# A nanobody against a Streptomyces LexA family protein

The binder covers a mostly helical surface of a LexA family protein from an unclassified Streptomyces. This surface includes one face of the first helix, a short stretch just beyond it, and the C-terminal helix with its tail.

Target sequence: MGCVIRLTARRLQILETITAHVAAHGVGPSIRELGGAVGLTSSSSVAHQLTQLERGGCLVRTGRAWSTAELTATAVRRLAASR

Starting nanobody: EVQLVESGGGLVQPGGSLRLSCAASGSTSGVINKAWYRQAPGKGRELVAGIFSDGGTNYADSVKGRFTISRDNAKNTLYLQMNSLRPEDTAVYYCAFNLVDVRRAKIIVYWGQGTLVTVSS

Predicted starting complex, target first:
Amino acid sequence: MGCVIRLTARRLQILETITAHVAAHGVGPSIRELGGAVGLTSSSSVAHQLTQLERGGCLVRTGRAWSTAELTATAVRRLAASR
Amino acid sequence: EVQLVESGGGLVQPGGSLRLSCAASGSTSGVINKAWYRQAPGKGRELVAGIFSDGGTNYADSVKGRFTISRDNAKNTLYLQMNSLRPEDTAVYYCAFNLVDVRRAKIIVYWGQGTLVTVSS
Repeated sequence: MGCVIRLTARRLQILETITAHVAAHGVGPSIRELGGAVGLTSSSSVAHQLTQLERGGCLVRTGRAWSTAELTATAVRRLAASR
Repeated sequence: EVQLVESGGGLVQPGGSLRLSCAASGSTSGVINKAWYRQAPGKGRELVAGIFSDGGTNYADSVKGRFTISRDNAKNTLYLQMNSLRPEDTAVYYCAFNLVDVRRAKIIVYWGQGTLVTVSS
């Protein structure tokens, strides 16, 4: 099953931010936008978390930029279960 | 289905305060996060403040220290306290609730119809 990694509070907030940004704008947030939303001031810390979520099967990208990231079906269901 | 109704907008002088409310009705099971957005004439919609499922909050830089998002889960209501208002805060303010449709594994967003805030002398 995809998205079986531990979803810390920060990872859940990252996933929620992605869903909200897609809903509002049709694309995912940039690293800077995401960092601002979840209180991470370092772009490398944001990129690290996104990489872990992608490697863990919680995100997939359709292009090179993180703004093309989308939650996997399992990640969506885990968001519902964690609330 | 969720219905969202905003209230509390109006005309206010610079430096004034307003409190916006967003009352939710209908089935709110599956709500994960809630937010206020605003759209000024001729501009795109922008996030003002959000509240995560765990209760953590985030704010646009332009409103930090002046606006406060809060919720009352018993009343299914989201609030935005706006203090020290400036002319650049003039916009239509929308609330949004993000829900998970678990069966389809999809996010559904519900929007209110908006409430106008005008900050002018």

All structures and outcomes here are computed predictions, assessed at the interface, and none has been measured. Residues are numbered sequentially along each chain, not by an antibody scheme. Each variant is compared with the parent, the best design up to that point.

At the start, the binder's CDR1 lies between target Glu16 and the C-terminal residues Leu79 and Arg83. CDR2 meets target Gln13, Glu16 and Ala37, while CDR3 spans the first and last helices. Framework residues Tyr37 and Trp111 rest on target Ala24.

## The loops along the first helix and the tail

Ser29Thr + Gly30Tyr + Phe52Tyr is predicted to be strongly damaging. In the parent, CDR1 residues Ser29 and Gly30 only graze target Arg83, and Phe52 of CDR2 packs against target Gln13 and Glu16. The variant has no reliable binding pose. All three replacements add bulk, so crowding is possible, but none can be singled out.

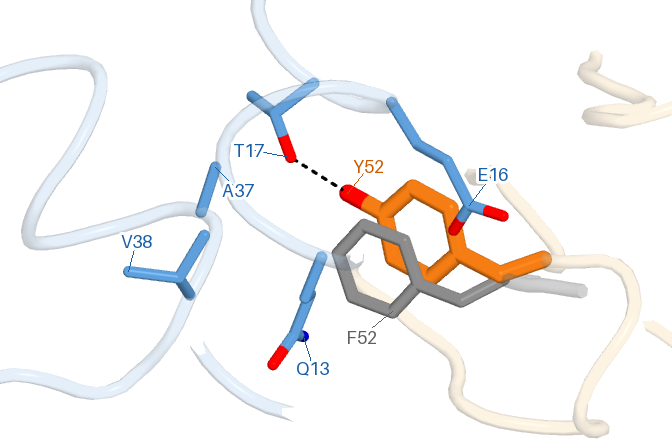
Phe52Tyr beside target Gln13, Glu16 and Ala37, with the old side chain in gray, the new one in orange and target residues in blue. In every panel, a dashed line is a polar contact in that particular model; some don't hold up in repeat predictions, and the text doesn't count them.

Ser29Ala + Val31Ile + Val102His is computed to be very unfavorable. Ala29 remains marginal, while the backbone of Ile31 gains a hydrogen bond to target Arg83 and binder Tyr37 gains one to the backbone of target Ala20. In CDR3, positions 102 and 103 lose their backbone hydrogen bonds to target Arg77, and His102 only brushes target Ala80. This mix of gains and losses does not clearly explain so large a decline.

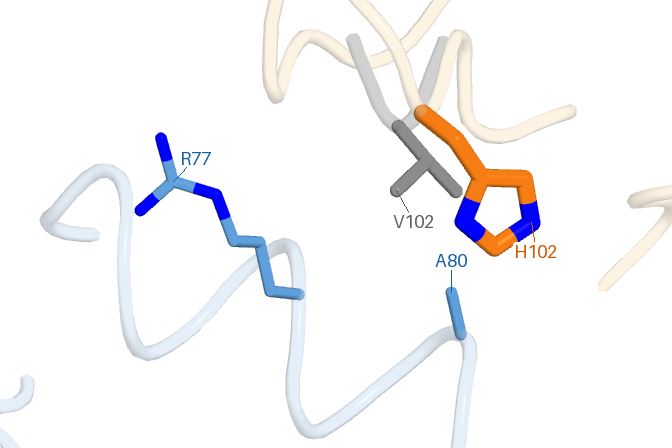
Val102His near target Arg77 and Ala80.

For Ile32Asn + Asp54His + Asn58Leu, the prediction is again severely damaging. The parent's Ile32 packs against target Leu79 and Arg83, Asp54 hydrogen-bonds to target Gln13, and Asn58 lies on target Ala37. The variant changes the chemistry of all three contacts and cannot be placed with confidence, leaving the cause open.

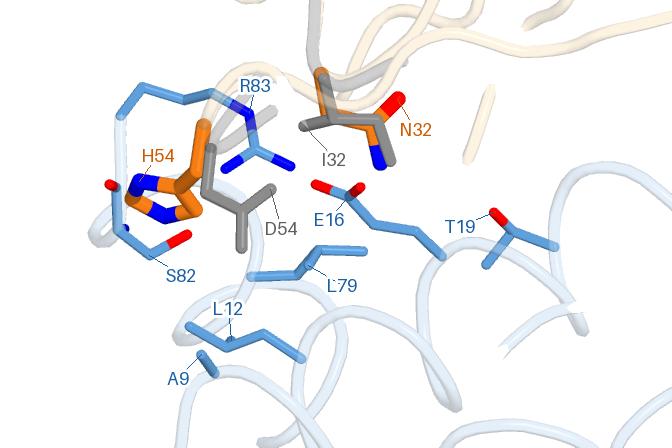
Ile32Asn and Asp54His, with target Leu12, Glu16, Leu79 and Arg83 among the surrounding residues.

Ile32Tyr alone is computed to be highly unfavorable. An aromatic ring takes the place of the branched side chain against target Leu79 and Arg83, and no dependable pose remains. A broad, rigid group probably fits poorly here. The starting design is still the parent.

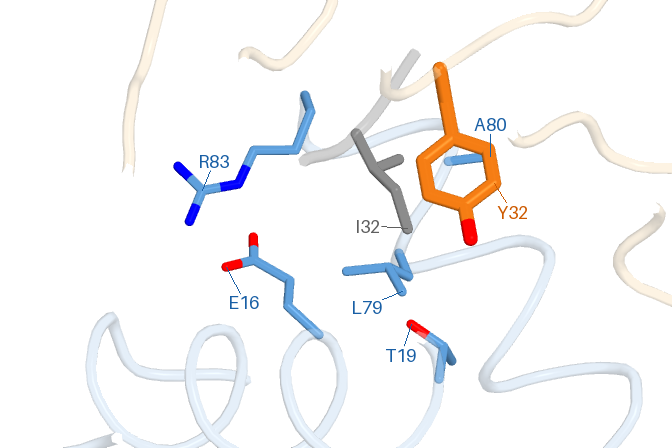
Ile32Tyr among target Glu16, Thr19, Leu79 and Arg83.

## CDR3 against the C-terminal helix

Val100Ala is predicted to be advantageous and becomes the parent. Val100 packs against target Val76 and Ala80, whereas alanine keeps only Ala80 and binder Ile107 takes up the contact with Val76. The smaller side chain may let CDR3 settle differently against the helix. The gain comes even though binder Val102 and Arg103 lose their backbone hydrogen bonds to target Arg77 and Ala105 stops packing on it, so those contacts appear dispensable.

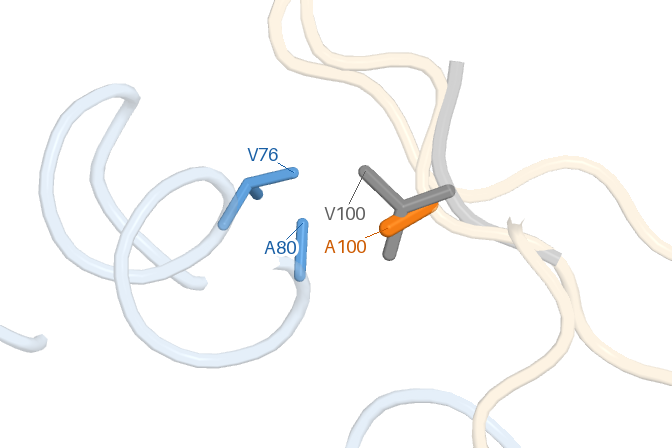
Val100Ala facing target Val76 and Ala80.

## The face around target Glu16, Thr19 and Ala20

Asn33Val + Phe52His + Asn58Phe is computed to be favorable, and all three replacements are carried forward. In CDR1, Val33 keeps the packing on target Glu16 but gives up asparagine's hydrogen bond to its backbone. His52 still packs against target Gln13 and Glu16, and its ring nitrogens allow new hydrogen bonds to Glu16 and the backbone of target Ala37. Phe58 covers target Ala20 as well as Ala37, a good match between a flat nonpolar ring and small side chains.

Elsewhere, binder Ile32 reaches Glu16, Leu47 packs on Ala20, and Tyr37 bonds to the Ala20 backbone. Binder Ser29 loses a backbone bond to target Arg83, and Trp111 leaves target Ala24. The variant does not separate the contributions of its replacements.

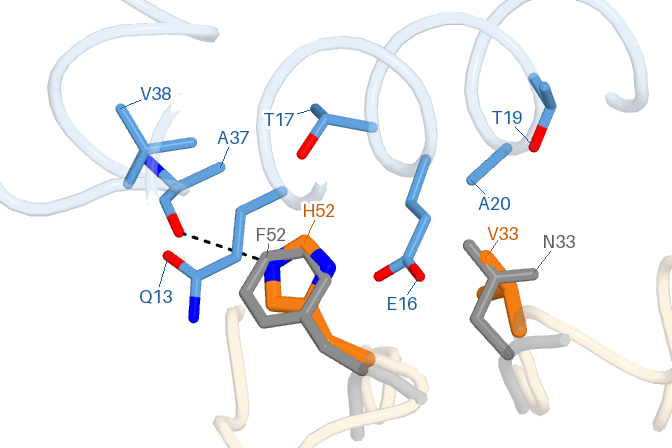
Phe52His and Asn33Val beside target Gln13, Glu16, Ala20 and Ala37.

Gly30Ser + His52Phe + Asn98Phe is predicted to be tolerated, with about the same result as the parent, which is kept. Ser30 hardly reaches target Arg83, and Phe52 retains the packing but not the hydrogen bonds of histidine. In CDR3, Asn98 bonds to both the side chain and backbone of target Thr19, whereas Phe98 spreads over target Ala20, Ala23 and Ala24. Binder Trp111 regains Ala24, but Tyr37 and Leu47 lose Ala20, and Ile32 loses target Leu79. The new nonpolar packing may offset these losses.

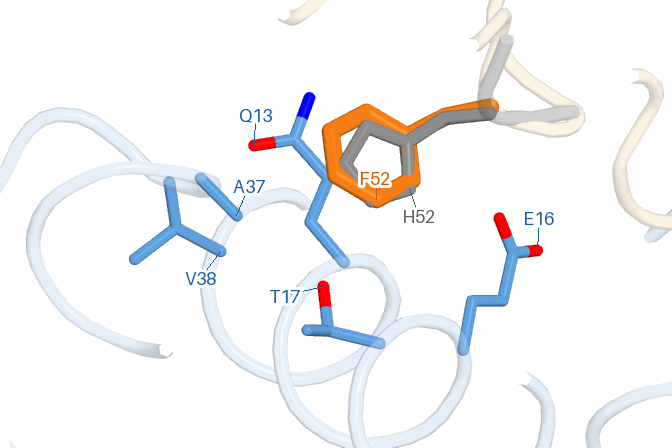
His52Phe beside target Gln13, Glu16, Thr17 and Ala37.

A large unfavorable change is computed for Val31Tyr + Val33Asn + Asn98Ile. Tyr31 lacks the backbone hydrogen bond that the parent's Val31 makes to target Arg83. Asn33 moves from target Glu16 to Ala20, and Ile98 also packs on Ala20 in place of the bonds to Thr19. Binder Tyr37 and Leu47 lose their hold on Ala20, and Leu47 also leaves target His21. New packing by binder Ile32, Val102 and Trp111 does not make up the difference. Isoleucine covers less of the helix than Phe98 does, which may leave the lost bonds uncompensated.

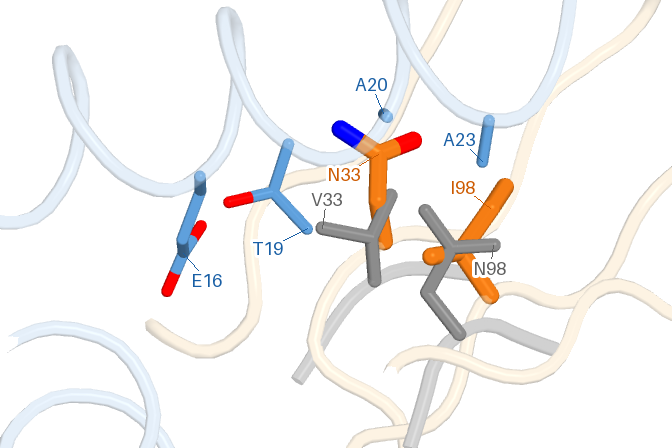
Asn98Ile and Val33Asn along target Glu16, Thr19, Ala20 and Ala23.

His52Asn + Asn98Asp + Ala105Thr is predicted to be severely damaging, and no credible pose emerges. The variant removes the ring lying on target Gln13 and Glu16, and enlarges the CDR3 residue against target Ala73. It also puts a negative charge where Asn98 bonds to target Thr19, and aspartate lacks asparagine's hydrogen bond donor. Any of these could contribute.

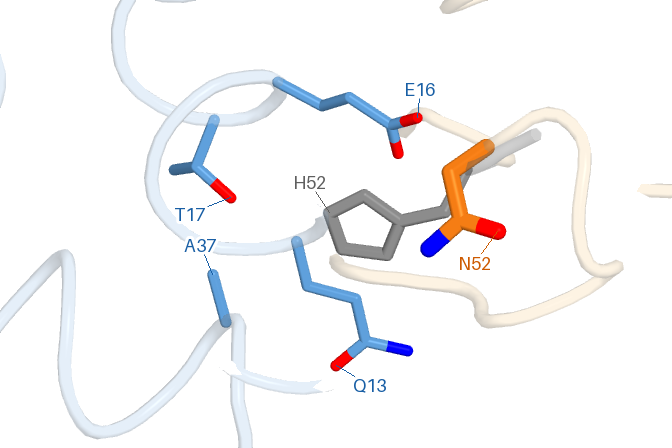
His52Asn near target Gln13, Glu16 and Ala37, with the variant overlaid on the parent's pose.

## Target Glu16, Leu79 and their neighbors

Ile32Arg + Leu99Ile + Val109Thr is predicted to be advantageous and is adopted as the parent. Arg32 keeps isoleucine's packing on target Glu16 and Leu79, though not on Arg83. It adds a salt bridge to Glu16 and hydrogen bonds to the backbones of target Leu79 and Ser82. In CDR3, position 99 has no steady target contact before or after, and Thr109 only grazes target Ala23, where valine packs. Arginine is the likeliest source of the gain, since its long chain and charged tip link two parts of the target, but it is not isolated here.

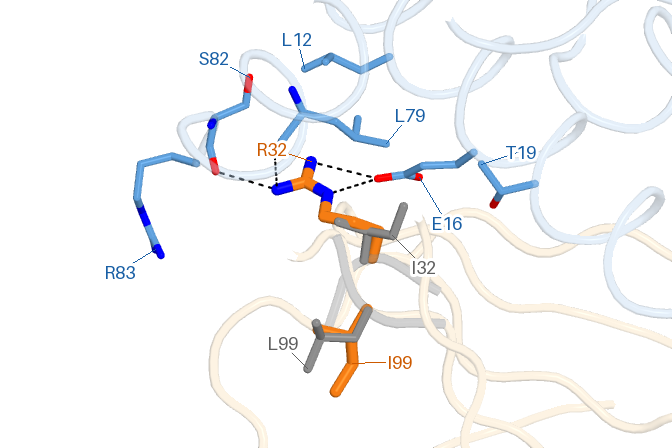
Ile32Arg and Leu99Ile, shown with target Glu16, Thr19, Leu79 and Ser82.

Arg32Ile + Ala100Val + Asp101Asn is computed to be unfavorable. Ile32 still packs against target Glu16 and Leu79 but makes none of arginine's polar contacts. Val100 touches only target Ala80, where the parent's alanine also reaches Leu79. Asn101 loses a faint contact with target Val76, and framework Arg45 loses its backbone bond to target His25. The decline fits a preference for Arg32 and Ala100, without showing how much each matters.

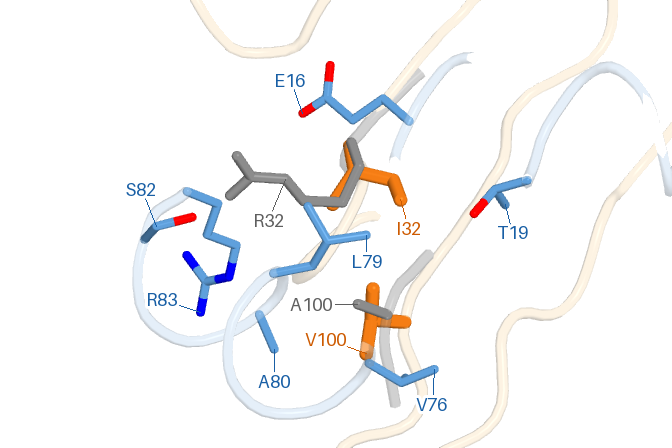
Arg32Ile and Ala100Val against target Glu16, Val76, Leu79 and Ala80.

With Arg32Lys + Phe58His + Val102Leu, the predicted effect is heavily damaging and the pose becomes uncertain. Lysine keeps the positive charge but has fewer donors to share among target Glu16, Leu79 and Ser82. His58 brings a polar ring to target Ala20 and Ala37, and Leu102 enlarges the residue against target Arg77. Keeping the charge does not protect this combination, although lysine itself may not be the cause.

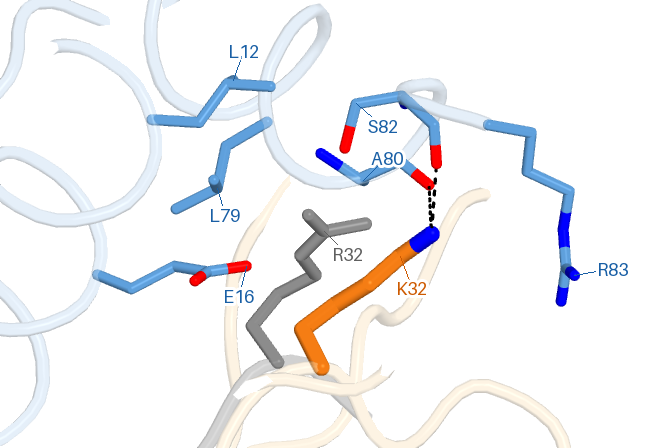
Arg32Lys among target Leu12, Glu16, Leu79 and Ser82.

Arg32Tyr + His52Trp + Asn98Val is computed to be very unfavorable, with no trustworthy placement. It removes the salt bridge to target Glu16, puts a larger ring next to that same residue, and leaves no polar side chain at 98 to bond with target Thr19. The result is consistent with the effect of Ile32Tyr, though the other replacements may add to it.

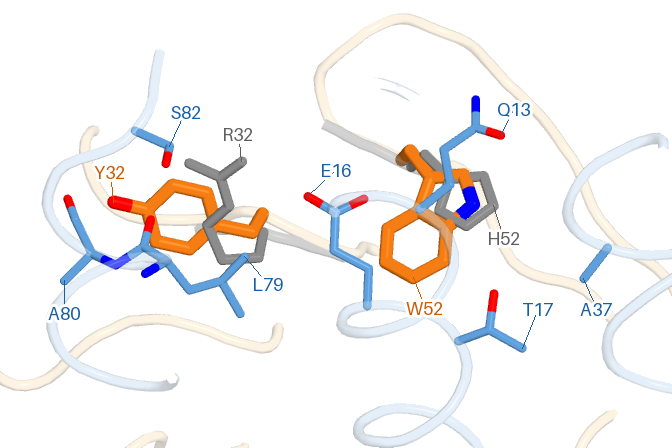
Arg32Tyr and His52Trp near target Gln13, Glu16, Ala37 and Leu79, with the variant overlaid on the parent's pose.

The prediction for Arg32Asn + Asn98Lys + Ala100Gly is also strongly damaging, and the variant yields no reliable pose. Asparagine is probably too short to span target Glu16 and Leu79. Lysine replaces a compact partner of target Thr19 with a long charged one, and glycine removes the methyl group against target Leu79 and Ala80. Their separate effects are unknown.

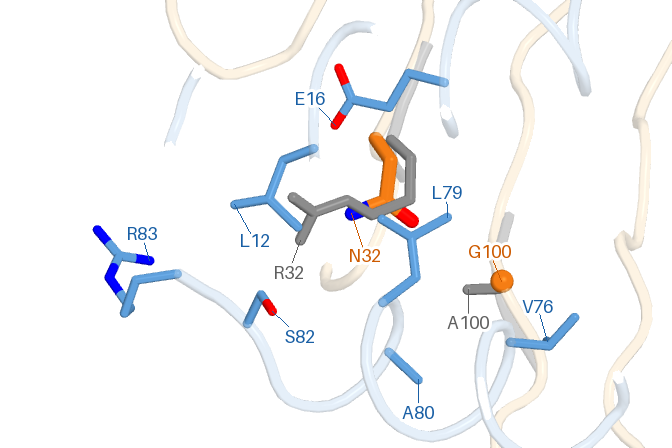
Arg32Asn and Ala100Gly near target Glu16, Leu79 and Ala80, with the variant overlaid on the parent's pose.

His52Phe on its own is computed to be unfavorable. Phenylalanine packs against target Gln13, Glu16 and now Thr17, but cannot hydrogen-bond to Glu16 or the Ala37 backbone. Binder Phe58 also loses target Ala20. This isolates a benefit of histidine, probably from its polar ring, and suggests that the accompanying replacements compensate in the earlier, tolerated Phe52 variant.

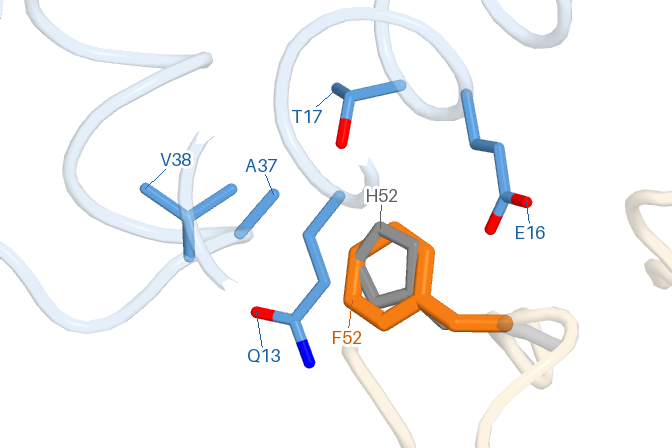
His52Phe against target Gln13, Glu16, Thr17 and Ala37.

Arg32Asp is predicted to be severely damaging. It puts a short acidic side chain where arginine pairs with target Glu16 and bonds to the Leu79 and Ser82 backbones, and no confident pose is found. Repulsion from Glu16, on top of the lost contacts, is the likely reason.

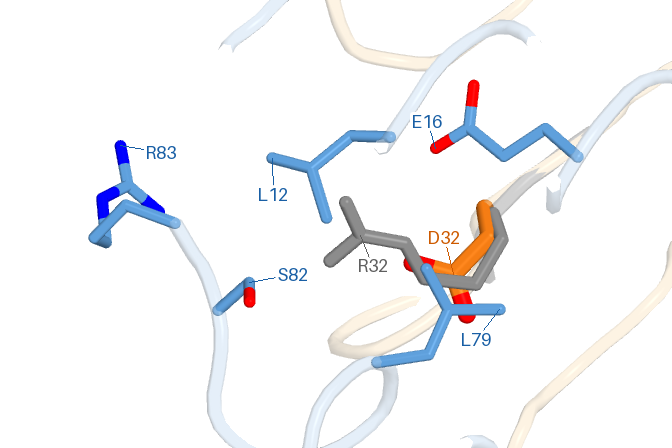
Arg32Asp near target Glu16, Leu79 and Ser82, with the variant overlaid on the parent's pose.

## The complete interface

The best design carries Ile32Arg + Asn33Val + Phe52His + Asn58Phe + Leu99Ile + Val100Ala + Val109Thr. It is computed to be far more favorable than the start, and its interface is predicted with confidence.

Final nanobody: EVQLVESGGGLVQPGGSLRLSCAASGSTSGVRVKAWYRQAPGKGRELVAGIHSDGGTFYADSVKGRFTISRDNAKNTLYLQMNSLRPEDTAVYYCAFNIADVRRAKIITYWGQGTLVTVSS

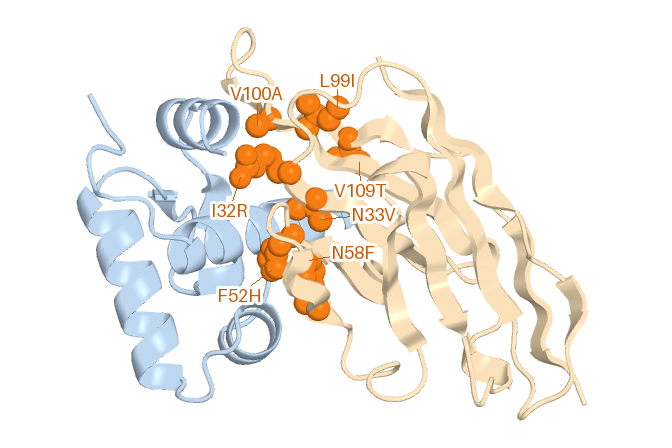
The final complex, with the target in pale blue, the binder in pale orange and side chains that differ from the start as orange spheres.

## What this target wants

The predictions favor a binder organized around target Glu16. Binder Arg32 pairs with it while reaching the target's C-terminal backbone, His52 offers a small ring that both packs and hydrogen-bonds, and Ser53 adds further bonds. Val33 packs alongside, and Asp54 bonds to target Gln13.

The target's alanines suit nonpolar cover, supplied by binder Phe58, Leu47, Tyr37 and Trp111. Binder Asn98 provides an amide for target Thr19, although phenylalanine is tolerated there in one combination. Against the C-terminal helix, the predictions favor alanine over valine at binder position 100, with Ile107 covering target Val76. At the edge, binder Asp61 forms a salt bridge with the target's own Arg32, a contact no variant tests.

The clearest things to avoid are tyrosine or aspartate at binder position 32, and trading His52 for phenylalanine alone. Larger residues at 100 or 102, bulky additions to CDR1 and charges at 98 also fare poorly in the predictions, but most of that evidence comes from combined replacements and is less certain.